The starting design is a 124-residue nanobody (VHH) against the general stress protein FMN-binding split barrel domain-containing protein from Dermatophilaceae. All structures and binding effects described here are inferred by computation, not observed in experiments.

Target sequence: MTTQQSSNDEGREKVAGIIEKTRVAMLTFHDGRGRLVSCPMGTQDVDFDGTVLFLTERDSDKVDAITANPQVNVAYSGDSEWVSLSGHARIENDVEKIRELWGPLTDGFMEGGPENPDNVLIVVEGDTAEYWNSPGGKIGQIFDLVRTATTKKEPRGENDVVDL

Starting design: QVQLQESGGGLVQAGGSLKLSCTASGLTFSIYLMGWFRQIARKKREFVASIGPKNGKTNYLDSVKGRFIISRDDAKNTLYLQMNSLKPEDTAVYYCAAVSPFRPPKDWDGFEYWGQGTQVTVSS

Computed backbone of the complex, before any changes:
Amino acid sequence: MTTQQSSNDEGREKVAGIIEKTRVAMLTFHDGRGRLVSCPMGTQDVDFDGTVLFLTERDSDKVDAITANPQVNVAYSGDSEWVSLSGHARIENDVEKIRELWGPLTDGFMEGGPENPDNVLIVVEGDTAEYWNSPGGKIGQIFDLVRTATTKKEPRGENDVVDL
Amino acid sequence: QVQLQESGGGLVQAGGSLKLSCTASGLTFSIYLMGWFRQIARKKREFVASIGPKNGKTNYLDSVKGRFIISRDDAKNTLYLQMNSLKPEDTAVYYCAAVSPFRPPKDWDGFEYWGQGTQVTVSS
Repeated sequence: MTTQQSSNDEGREKVAGIIEKTRVAMLTFHDGRGRLVSCPMGTQDVDFDGTVLFLTERDSDKVDAITANPQVNVAYSGDSEWVSLSGHARIENDVEKIRELWGPLTDGFMEGGPENPDNVLIVVEGDTAEYWNSPGGKIGQIFDLVRTATTKKEPRGENDVVDL
Repeated sequence: QVQLQESGGGLVQAGGSLKLSCTASGLTFSIYLMGWFRQIARKKREFVASIGPKNGKTNYLDSVKGRFIISRDDAKNTLYLQMNSLKPEDTAVYYCAAVSPFRPPKDWDGFEYWGQGTQVTVSS
């Protein structure tokens, strides 16, 4: 039991590290016409605990689409490291949490402050996460990325699925 | 490739005015939040002013409020800083900076692109 629990804890730490340092995520959701679409979203500066948060406006196509179908994927593409987070999303107007995330840059992009009911959170509850990294950490090794995804505990690159 | 180029710095007497410009290329200027920072010798770079892309919402460092006016011309991909009633303590290297709407909302260290800087010197 310790090996399975320890492996899941290590996977969570790796996923958390990648998520927390990757500034832009791609949020994939079902649109209102049965397609899968993706849009870039800013990563919030919070510790990853199986949930990721995005600030957005309530009056948007993505909020309507997610409300209709909560199944989502969030992809993180960093410098030689990647995460695929699969989960379910909901829309929350949690003013206290929005206030914690709100900063001077937020003011420049969004109107009305944290108390504006049009400013909402997309809350993604992660079900599973898969992650990769590349030996060498260089962009010029893109061809090697495909070959690093194998079983658990690779000496250099890793591909593992983490239960959340 | 994103480039930000400042101009308009120089020497000015206390009480005088300068207007800084920053031309941007390699980005869709109209969606970026733009800002000015300054660095006094041997100190950390400090925020001066920012202007948002959507409604042009501005923010200012308290000590420059009422004296400095940030503005943008999206048709010319140009950011401006009108500096009035200048004081010797405004002497610094002034930097143009940009951040896309897809960055996490953070404090002023979230800006991702920077110019090379322009010197402003205010003599007493």

Residues are numbered sequentially along each chain, not by an antibody scheme. The binder sits against a helical stretch of the target, gathering its Leu33 (CDR1), Pro53 (CDR2), and Val99, Pro101, Trp108 and Phe111 (CDR3) around target Leu105 and Phe109. Binder Phe102, Arg103 and Pro104 lie across a neighbouring surface formed by target Arg23, Val24, Pro40 and Thr43. In CDR2, Lys54 and Lys57 form salt bridges with target Glu57 and Asp107 respectively, and Asn55 hydrogen-bonds to target Glu111.

Each round tests a mutation in the parent sequence, meaning the best binder design so far.

## Round 1: position 104

Does leucine in place of Pro104, in CDR3, reduce the binder's affinity for the target?

Result: No, it raises the predicted affinity, and the mutation is carried forward. Proline rests against target Thr43, whereas leucine reaches a largely hydrophobic group of target residues: Leu55, Thr106, Phe109 and Met110. Nearby, binder Pro105 gains a backbone hydrogen bond with target Thr106, binder Lys106 meets target Trp102, and binder Arg103 takes over from Phe102 against target Val24. Burying the leucine probably both anchors the loop and helps position its neighbours.

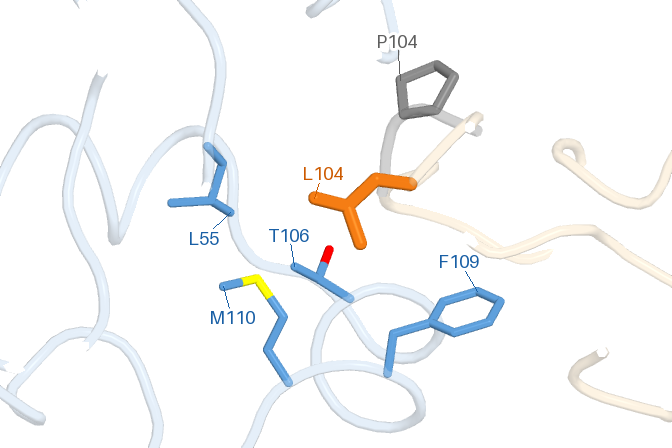
Leucine (orange) in place of binder Pro104 (gray, from the old binder laid onto the new pose), with target Leu55, Thr106, Phe109 and Met110 in blue. Each close-up shows one of several predicted models, with close polar atoms joined by dashes; the discussion ignores those that don't recur across predictions.

## Round 2: position 103

If asparagine in place of Arg103, in CDR3, is the only difference from the parent sequence, does binding remain the same?

Result: No, it is predicted to increase, and Asn103 joins Leu104 in the parent sequence. The binder's arginine touches target Arg23 and Val24, bringing positive charges close together. Asparagine stays against Val24 and hydrogen-bonds to Arg23 through both side chain and backbone. The likely benefit is the exchange of repulsion for polar pairing.

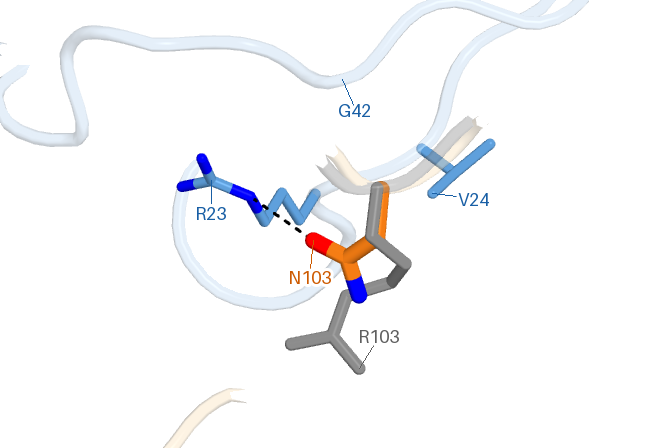
Asparagine in place of binder Arg103, with target Arg23, Val24 and Gly42.

## Round 3: position 33

Is the variant with serine in place of Leu33, in CDR1, a stronger or weaker binder than the parent sequence?

Result: Far weaker, by prediction, so Leu33 stays. Leucine covers target Leu105, Gly108 and Phe109, a nonpolar surface that small, polar serine would presumably leave exposed. The variant cannot be placed reliably on the target, so its contacts are unknown.

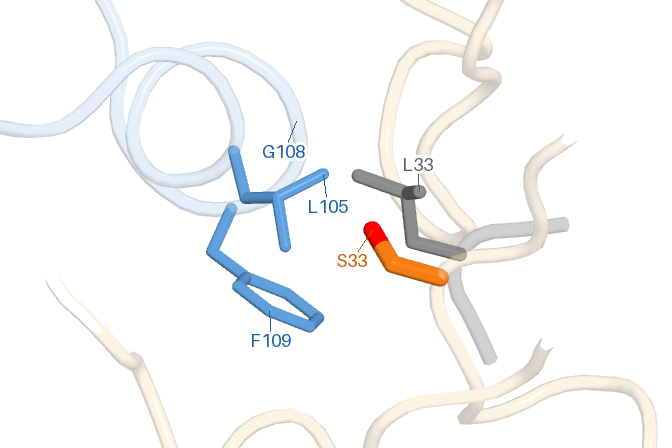
Serine in place of binder Leu33, with target Leu105, Gly108 and Phe109.

## Round 4: position 33

Does isoleucine in place of Leu33 give the target a stronger partner than the parent sequence?

Result: No, the prediction is a much weaker one, and the parent sequence stands. Again the binding arrangement is too uncertain to show what becomes of the contacts with target Leu105, Gly108 and Phe109. Isoleucine is as large and nonpolar as leucine but branches nearer the backbone, which suggests that shape matters here.

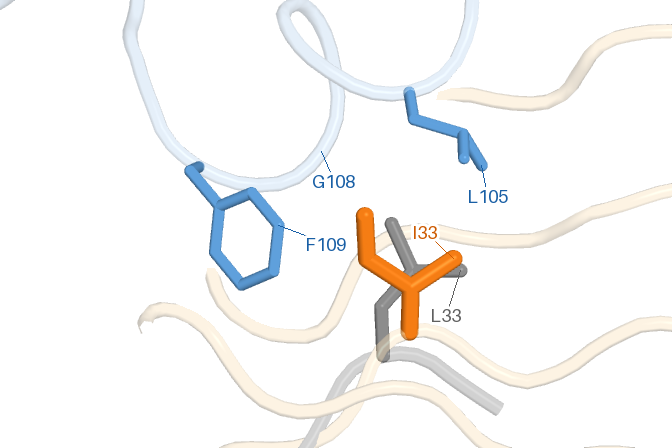
Isoleucine in place of binder Leu33, with target Leu105, Gly108 and Phe109.

## Round 5: position 104

Is binding enhanced by proline in place of Leu104, which restores the starting residue?

Result: No, modelled binding is diminished, and Leu104 is kept. Leucine nestles against target Leu55, Phe109 and Met110 while its backbone hydrogen-bonds to target Arg23 and Gln44. Proline instead touches target Arg23, Gly42 and Thr43. Binder Asn103 loses its hydrogen bonds to target Arg23, and binder Pro105 its backbone pairing with target Thr106, supporting the idea that leucine holds the loop in place.

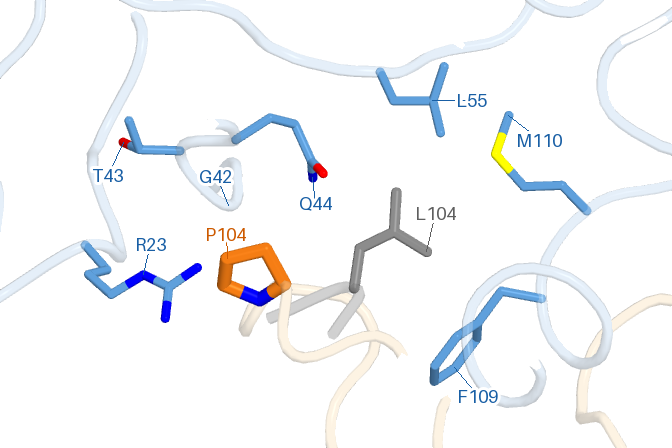
Proline in place of binder Leu104, with target Arg23, Gly42, Thr43, Gln44, Leu55, Phe109 and Met110.

## Round 6: position 103

Does binding survive intact with glycine in place of Asn103?

Result: No, it is computed to weaken sharply, so Asn103 remains. Asparagine hydrogen-bonds to target Arg23 and leans on target Val24, while glycine only grazes that surface. Binder Leu104 also loses its hold on target Gln44, Leu55 and Met110. Gains elsewhere, including salt bridges from binder Lys54 to target Glu57 and binder Glu112 to target Arg23, do not compensate. Merely avoiding a positive charge seems insufficient, and glycine may also loosen the loop.

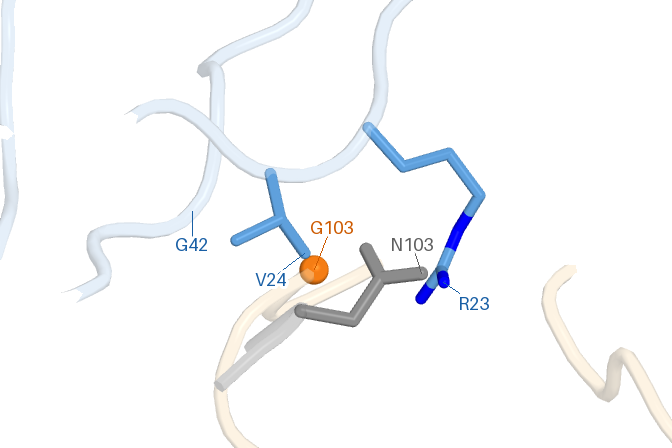
Glycine in place of binder Asn103, with target Arg23, Val24 and Gly42.

## Round 7: position 52

Does serine in place of Gly52, in CDR2, lower affinity for the target?

Result: No, the expected affinity rises, and Ser52 enters the parent sequence alongside Asn103 and Leu104. Glycine hardly reaches target Gly108, whereas serine sits against it and hydrogen-bonds to its backbone. A target glycine leaves the main chain accessible, which probably suits a short side chain bearing a hydroxyl. Binder Lys106 gives up a contact with target Gly103, apparently a tolerable cost.

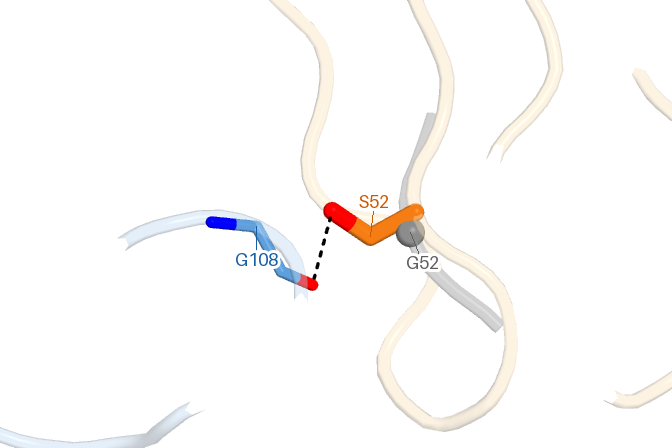
Serine in place of binder Gly52, with target Gly108.

## Round 8: position 104

With isoleucine in place of Leu104 as the only change, does binding stay the same?

Result: No, it is predicted to fall steeply, and leucine is retained. Isoleucine touches target Leu105 and Phe109 but lacks leucine's contacts with target Leu55, Thr106 and Met110. Hydrogen bonds from the loop's backbone to target Arg23, Gln44 and Thr106 also disappear. Like proline, isoleucine is bulky near the backbone and seems unable to reach where leucine does.

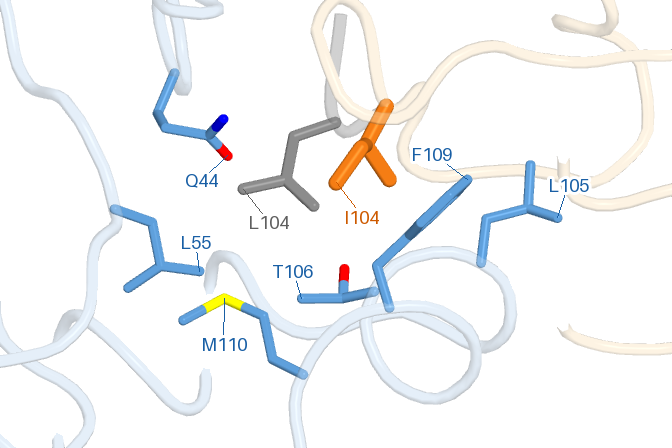
Isoleucine in place of binder Leu104, with target Gln44, Leu55, Leu105, Thr106, Phe109 and Met110.

## Round 9: position 33

Does threonine in place of Leu33 make a stronger or weaker binder than the parent sequence?

Result: A much weaker one in the model, so the mutation is dropped. Threonine only brushes target Leu105 and Phe109, where leucine fits closely. Binder Val99 loses those same partners, and binder Ser52 loses its hydrogen bond to target Gly108. New contacts from binder Asn55, Lys57 and Phe102 do not make up for this. Together with serine and isoleucine, threonine points to a need for leucine's particular nonpolar shape.

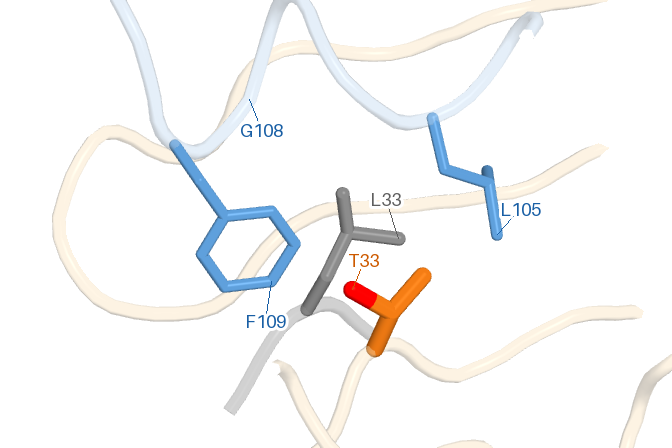
Threonine in place of binder Leu33, with target Leu105, Gly108 and Phe109.

## Round 10: position 99

Does the target gain a stronger partner with tyrosine in place of Val99, in CDR3?

Result: No, a far weaker one is predicted, and Val99 stays. Valine fits against target Leu105 and Phe109. The much larger tyrosine may crowd this cluster, but no dependable placement of the variant emerges to confirm that.

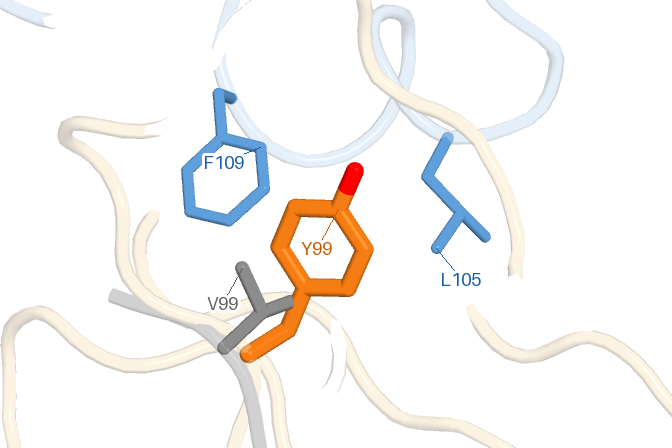
Tyrosine in place of binder Val99, with target Leu105 and Phe109.

## Round 11: position 106

Is binding enhanced by aspartate in place of Lys106, in CDR3?

Result: No, computed binding is greatly diminished, and Lys106 is kept. Lysine lies along target Leu101 and Trp102, hydrogen-bonds to the backbone of target Glu100, and pairs its own backbone with that of target Leu105. Aspartate loses all of this and sits against target Asp45, where like charges probably repel. Binder Val99 also parts from target Leu105, and binder Pro105 loses a hydrogen bond to target Thr106.

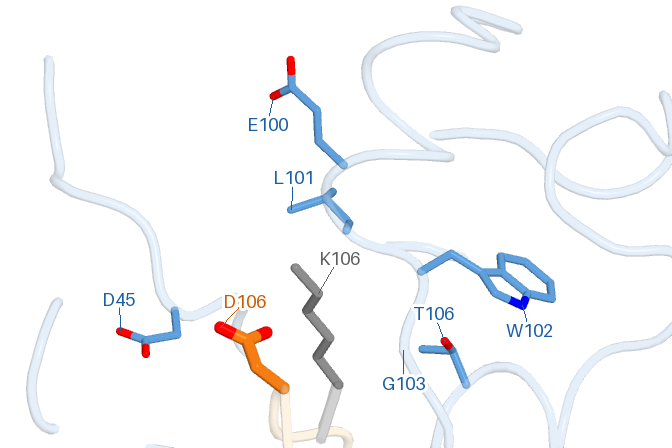
Aspartate in place of binder Lys106, with target Asp45, Glu100, Leu101, Trp102, Gly103 and Thr106.

## Round 12: position 105

Does binding remain intact with isoleucine in place of Pro105, in CDR3?

Result: No, it is expected to weaken greatly, so proline remains. Proline rests on target Leu105, with its backbone hydrogen-bonded to target Thr106. Isoleucine touches target Arg23 instead, while binder Asn103 loses its backbone bond to that arginine and binder Leu104 leaves target Leu55. Proline's ring may be setting the loop's shape.

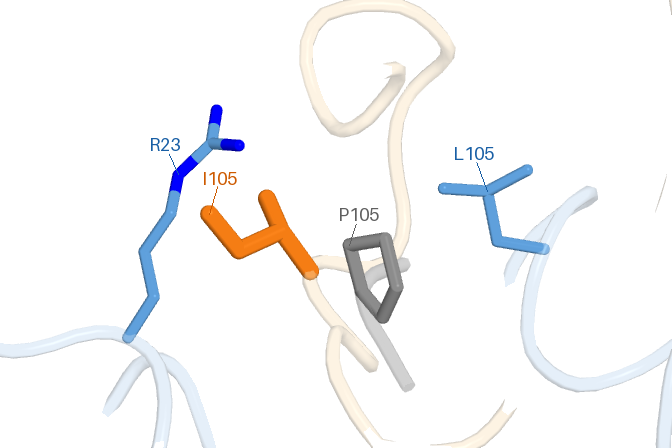
Isoleucine in place of binder Pro105, with target Arg23 and Leu105.

## Round 13: position 106

Does methionine in place of Lys106 reduce the binder's affinity?

Result: Yes, predicted affinity drops a long way, and the parent sequence is unchanged. Methionine keeps the contact with target Leu101 and the backbone pairing with target Leu105, but loses target Trp102 and the hydrogen bond to target Glu100. Binder Asn103 also loses its backbone bond to target Arg23, and binder Leu104 its contact with target Thr106. A long, flexible chain appears insufficient without lysine's charged amino group.

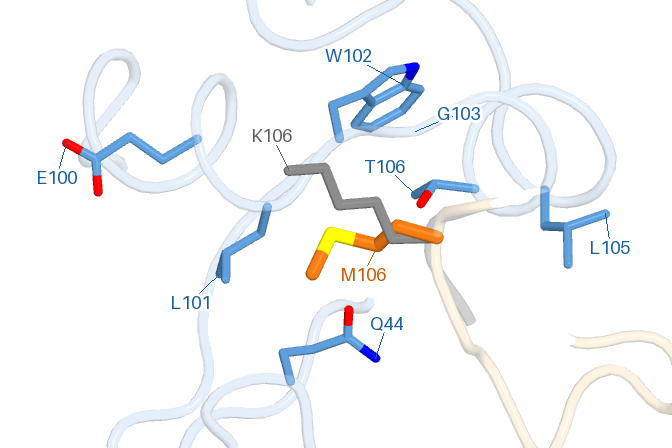
Methionine in place of binder Lys106, with target residues including Glu100, Leu101, Trp102 and Leu105.

## Round 14: position 105

If serine in place of Pro105 is the sole mutation, is binding unchanged?

Result: No, a large decrease is predicted, and Pro105 stays. Serine preserves the backbone pairing with target Thr106 but loses the further hydrogen bond to that residue and the packing against target Leu105. As with isoleucine here, binder Asn103 loses its backbone bond to target Arg23. Proline probably supplies both a nonpolar surface and a useful backbone restraint.

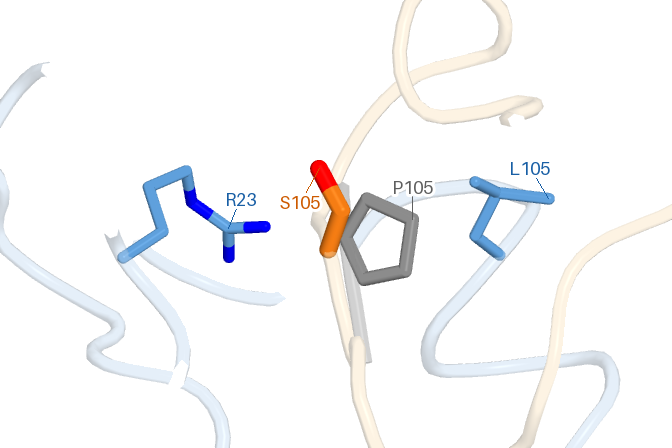
Serine in place of binder Pro105, with target Arg23 and Leu105.

## Round 15: position 52

Is the binder stronger or weaker with asparagine in place of Ser52?

Result: Far weaker, as modelled, so serine is retained. Asparagine still hydrogen-bonds to the backbone of target Gly108 but no longer fits snugly against it. Binder Leu33 and Val99 both lose target Leu105, and binder Leu104 loses target Thr106. Where glycine seems too small to engage, asparagine may be large enough to push the surfaces apart.

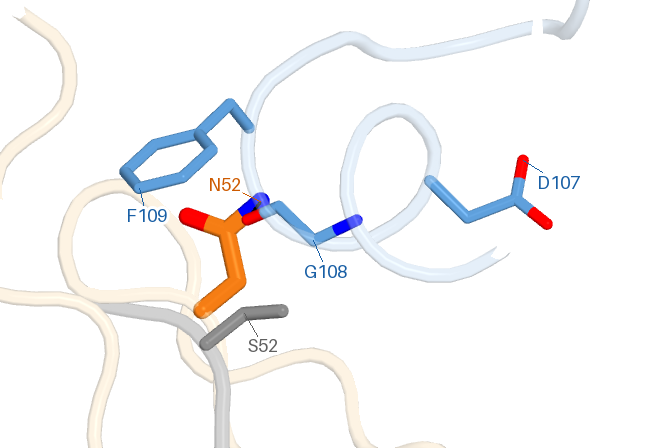
Asparagine in place of binder Ser52, with target Asp107, Gly108 and Phe109.

## Round 16: position 111

Does methionine in place of Phe111, in CDR3, offer the target a stronger partner?

Result: No, the prediction is a weaker one, and Phe111 is kept. Both side chains touch target Leu105, so the contacts do not explain the difference.

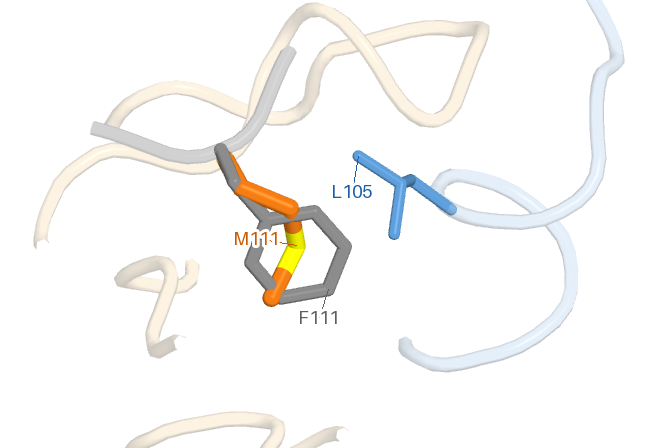
Methionine in place of binder Phe111, with target Leu105.

## Round 17: position 106

Does leucine in place of Lys106 enhance binding to the target?

Result: No, predicted binding is much diminished, and lysine stays. Leucine retains target Leu101 but loses target Trp102 and the hydrogen bonds with target Glu100 and Leu105. Binder Leu33 also leaves target Leu105, and binder Asn103 loses target Val24 and its backbone bond to target Arg23. Like aspartate and methionine, leucine lacks an amino tip to engage the target's backbone, a plausible common cause.

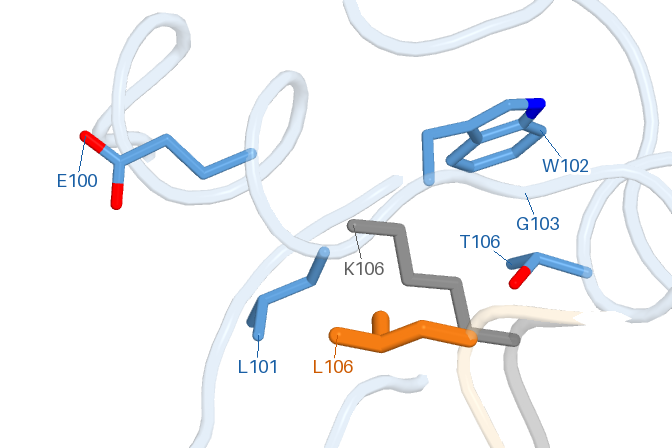
Leucine in place of binder Lys106, with target Glu100, Leu101, Trp102, Gly103 and Thr106.

## The resulting design

The best design carries serine in place of Gly52, asparagine in place of Arg103 and leucine in place of Pro104. It is predicted to bind far better than the starting design, and its interface is modelled with confidence.

Final design: QVQLQESGGGLVQAGGSLKLSCTASGLTFSIYLMGWFRQIARKKREFVASISPKNGKTNYLDSVKGRFIISRDDAKNTLYLQMNSLKPEDTAVYYCAAVSPFNLPKDWDGFEYWGQGTQVTVSS

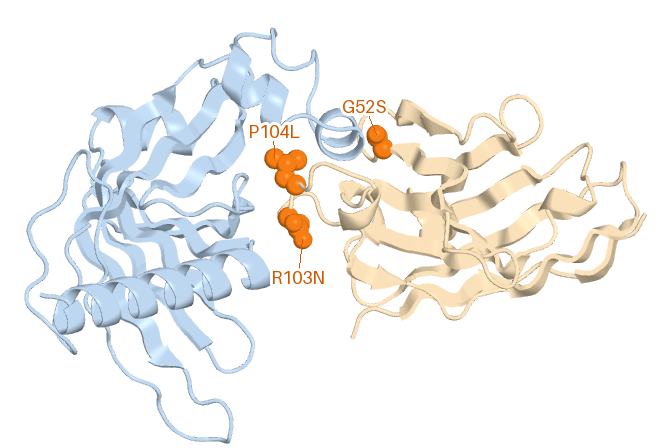
The whole final complex, with the target in pale blue, the binder in pale orange and the side chains that differ from the start as orange spheres.

## What this target wants

The predictions favor a CDR3 that combines hydrophobic packing with backbone hydrogen bonds. On the binder, that means neutral, polar Asn103 beside target Arg23; Leu104 reaching target Leu55, Phe109 and Met110; rigid Pro105 against target Leu105 and Thr106; and long, amino-tipped Lys106 extending to the backbone of target Glu100.

They also favor a close nonpolar fit around target Leu105 and Phe109, supplied by binder Leu33, compact Val99 and aromatic Phe111, with small Ser52 hydrogen-bonding to target Gly108. Binder Pro53, Asn55, Lys57, Pro101, Phe102 and Trp108 also contact the target, but no round tests them.

The predictions argue against placing like charges beside target Arg23 or Asp45, adding bulk to binder Ser52 or Val99, and swapping binder Asn103 or Pro105 for more flexible residues. Even chemically similar replacements call for caution: isoleucine in place of either Leu33 or Leu104 greatly weakens predicted binding, which suggests that this surface is sensitive to side-chain shape as well as hydrophobicity.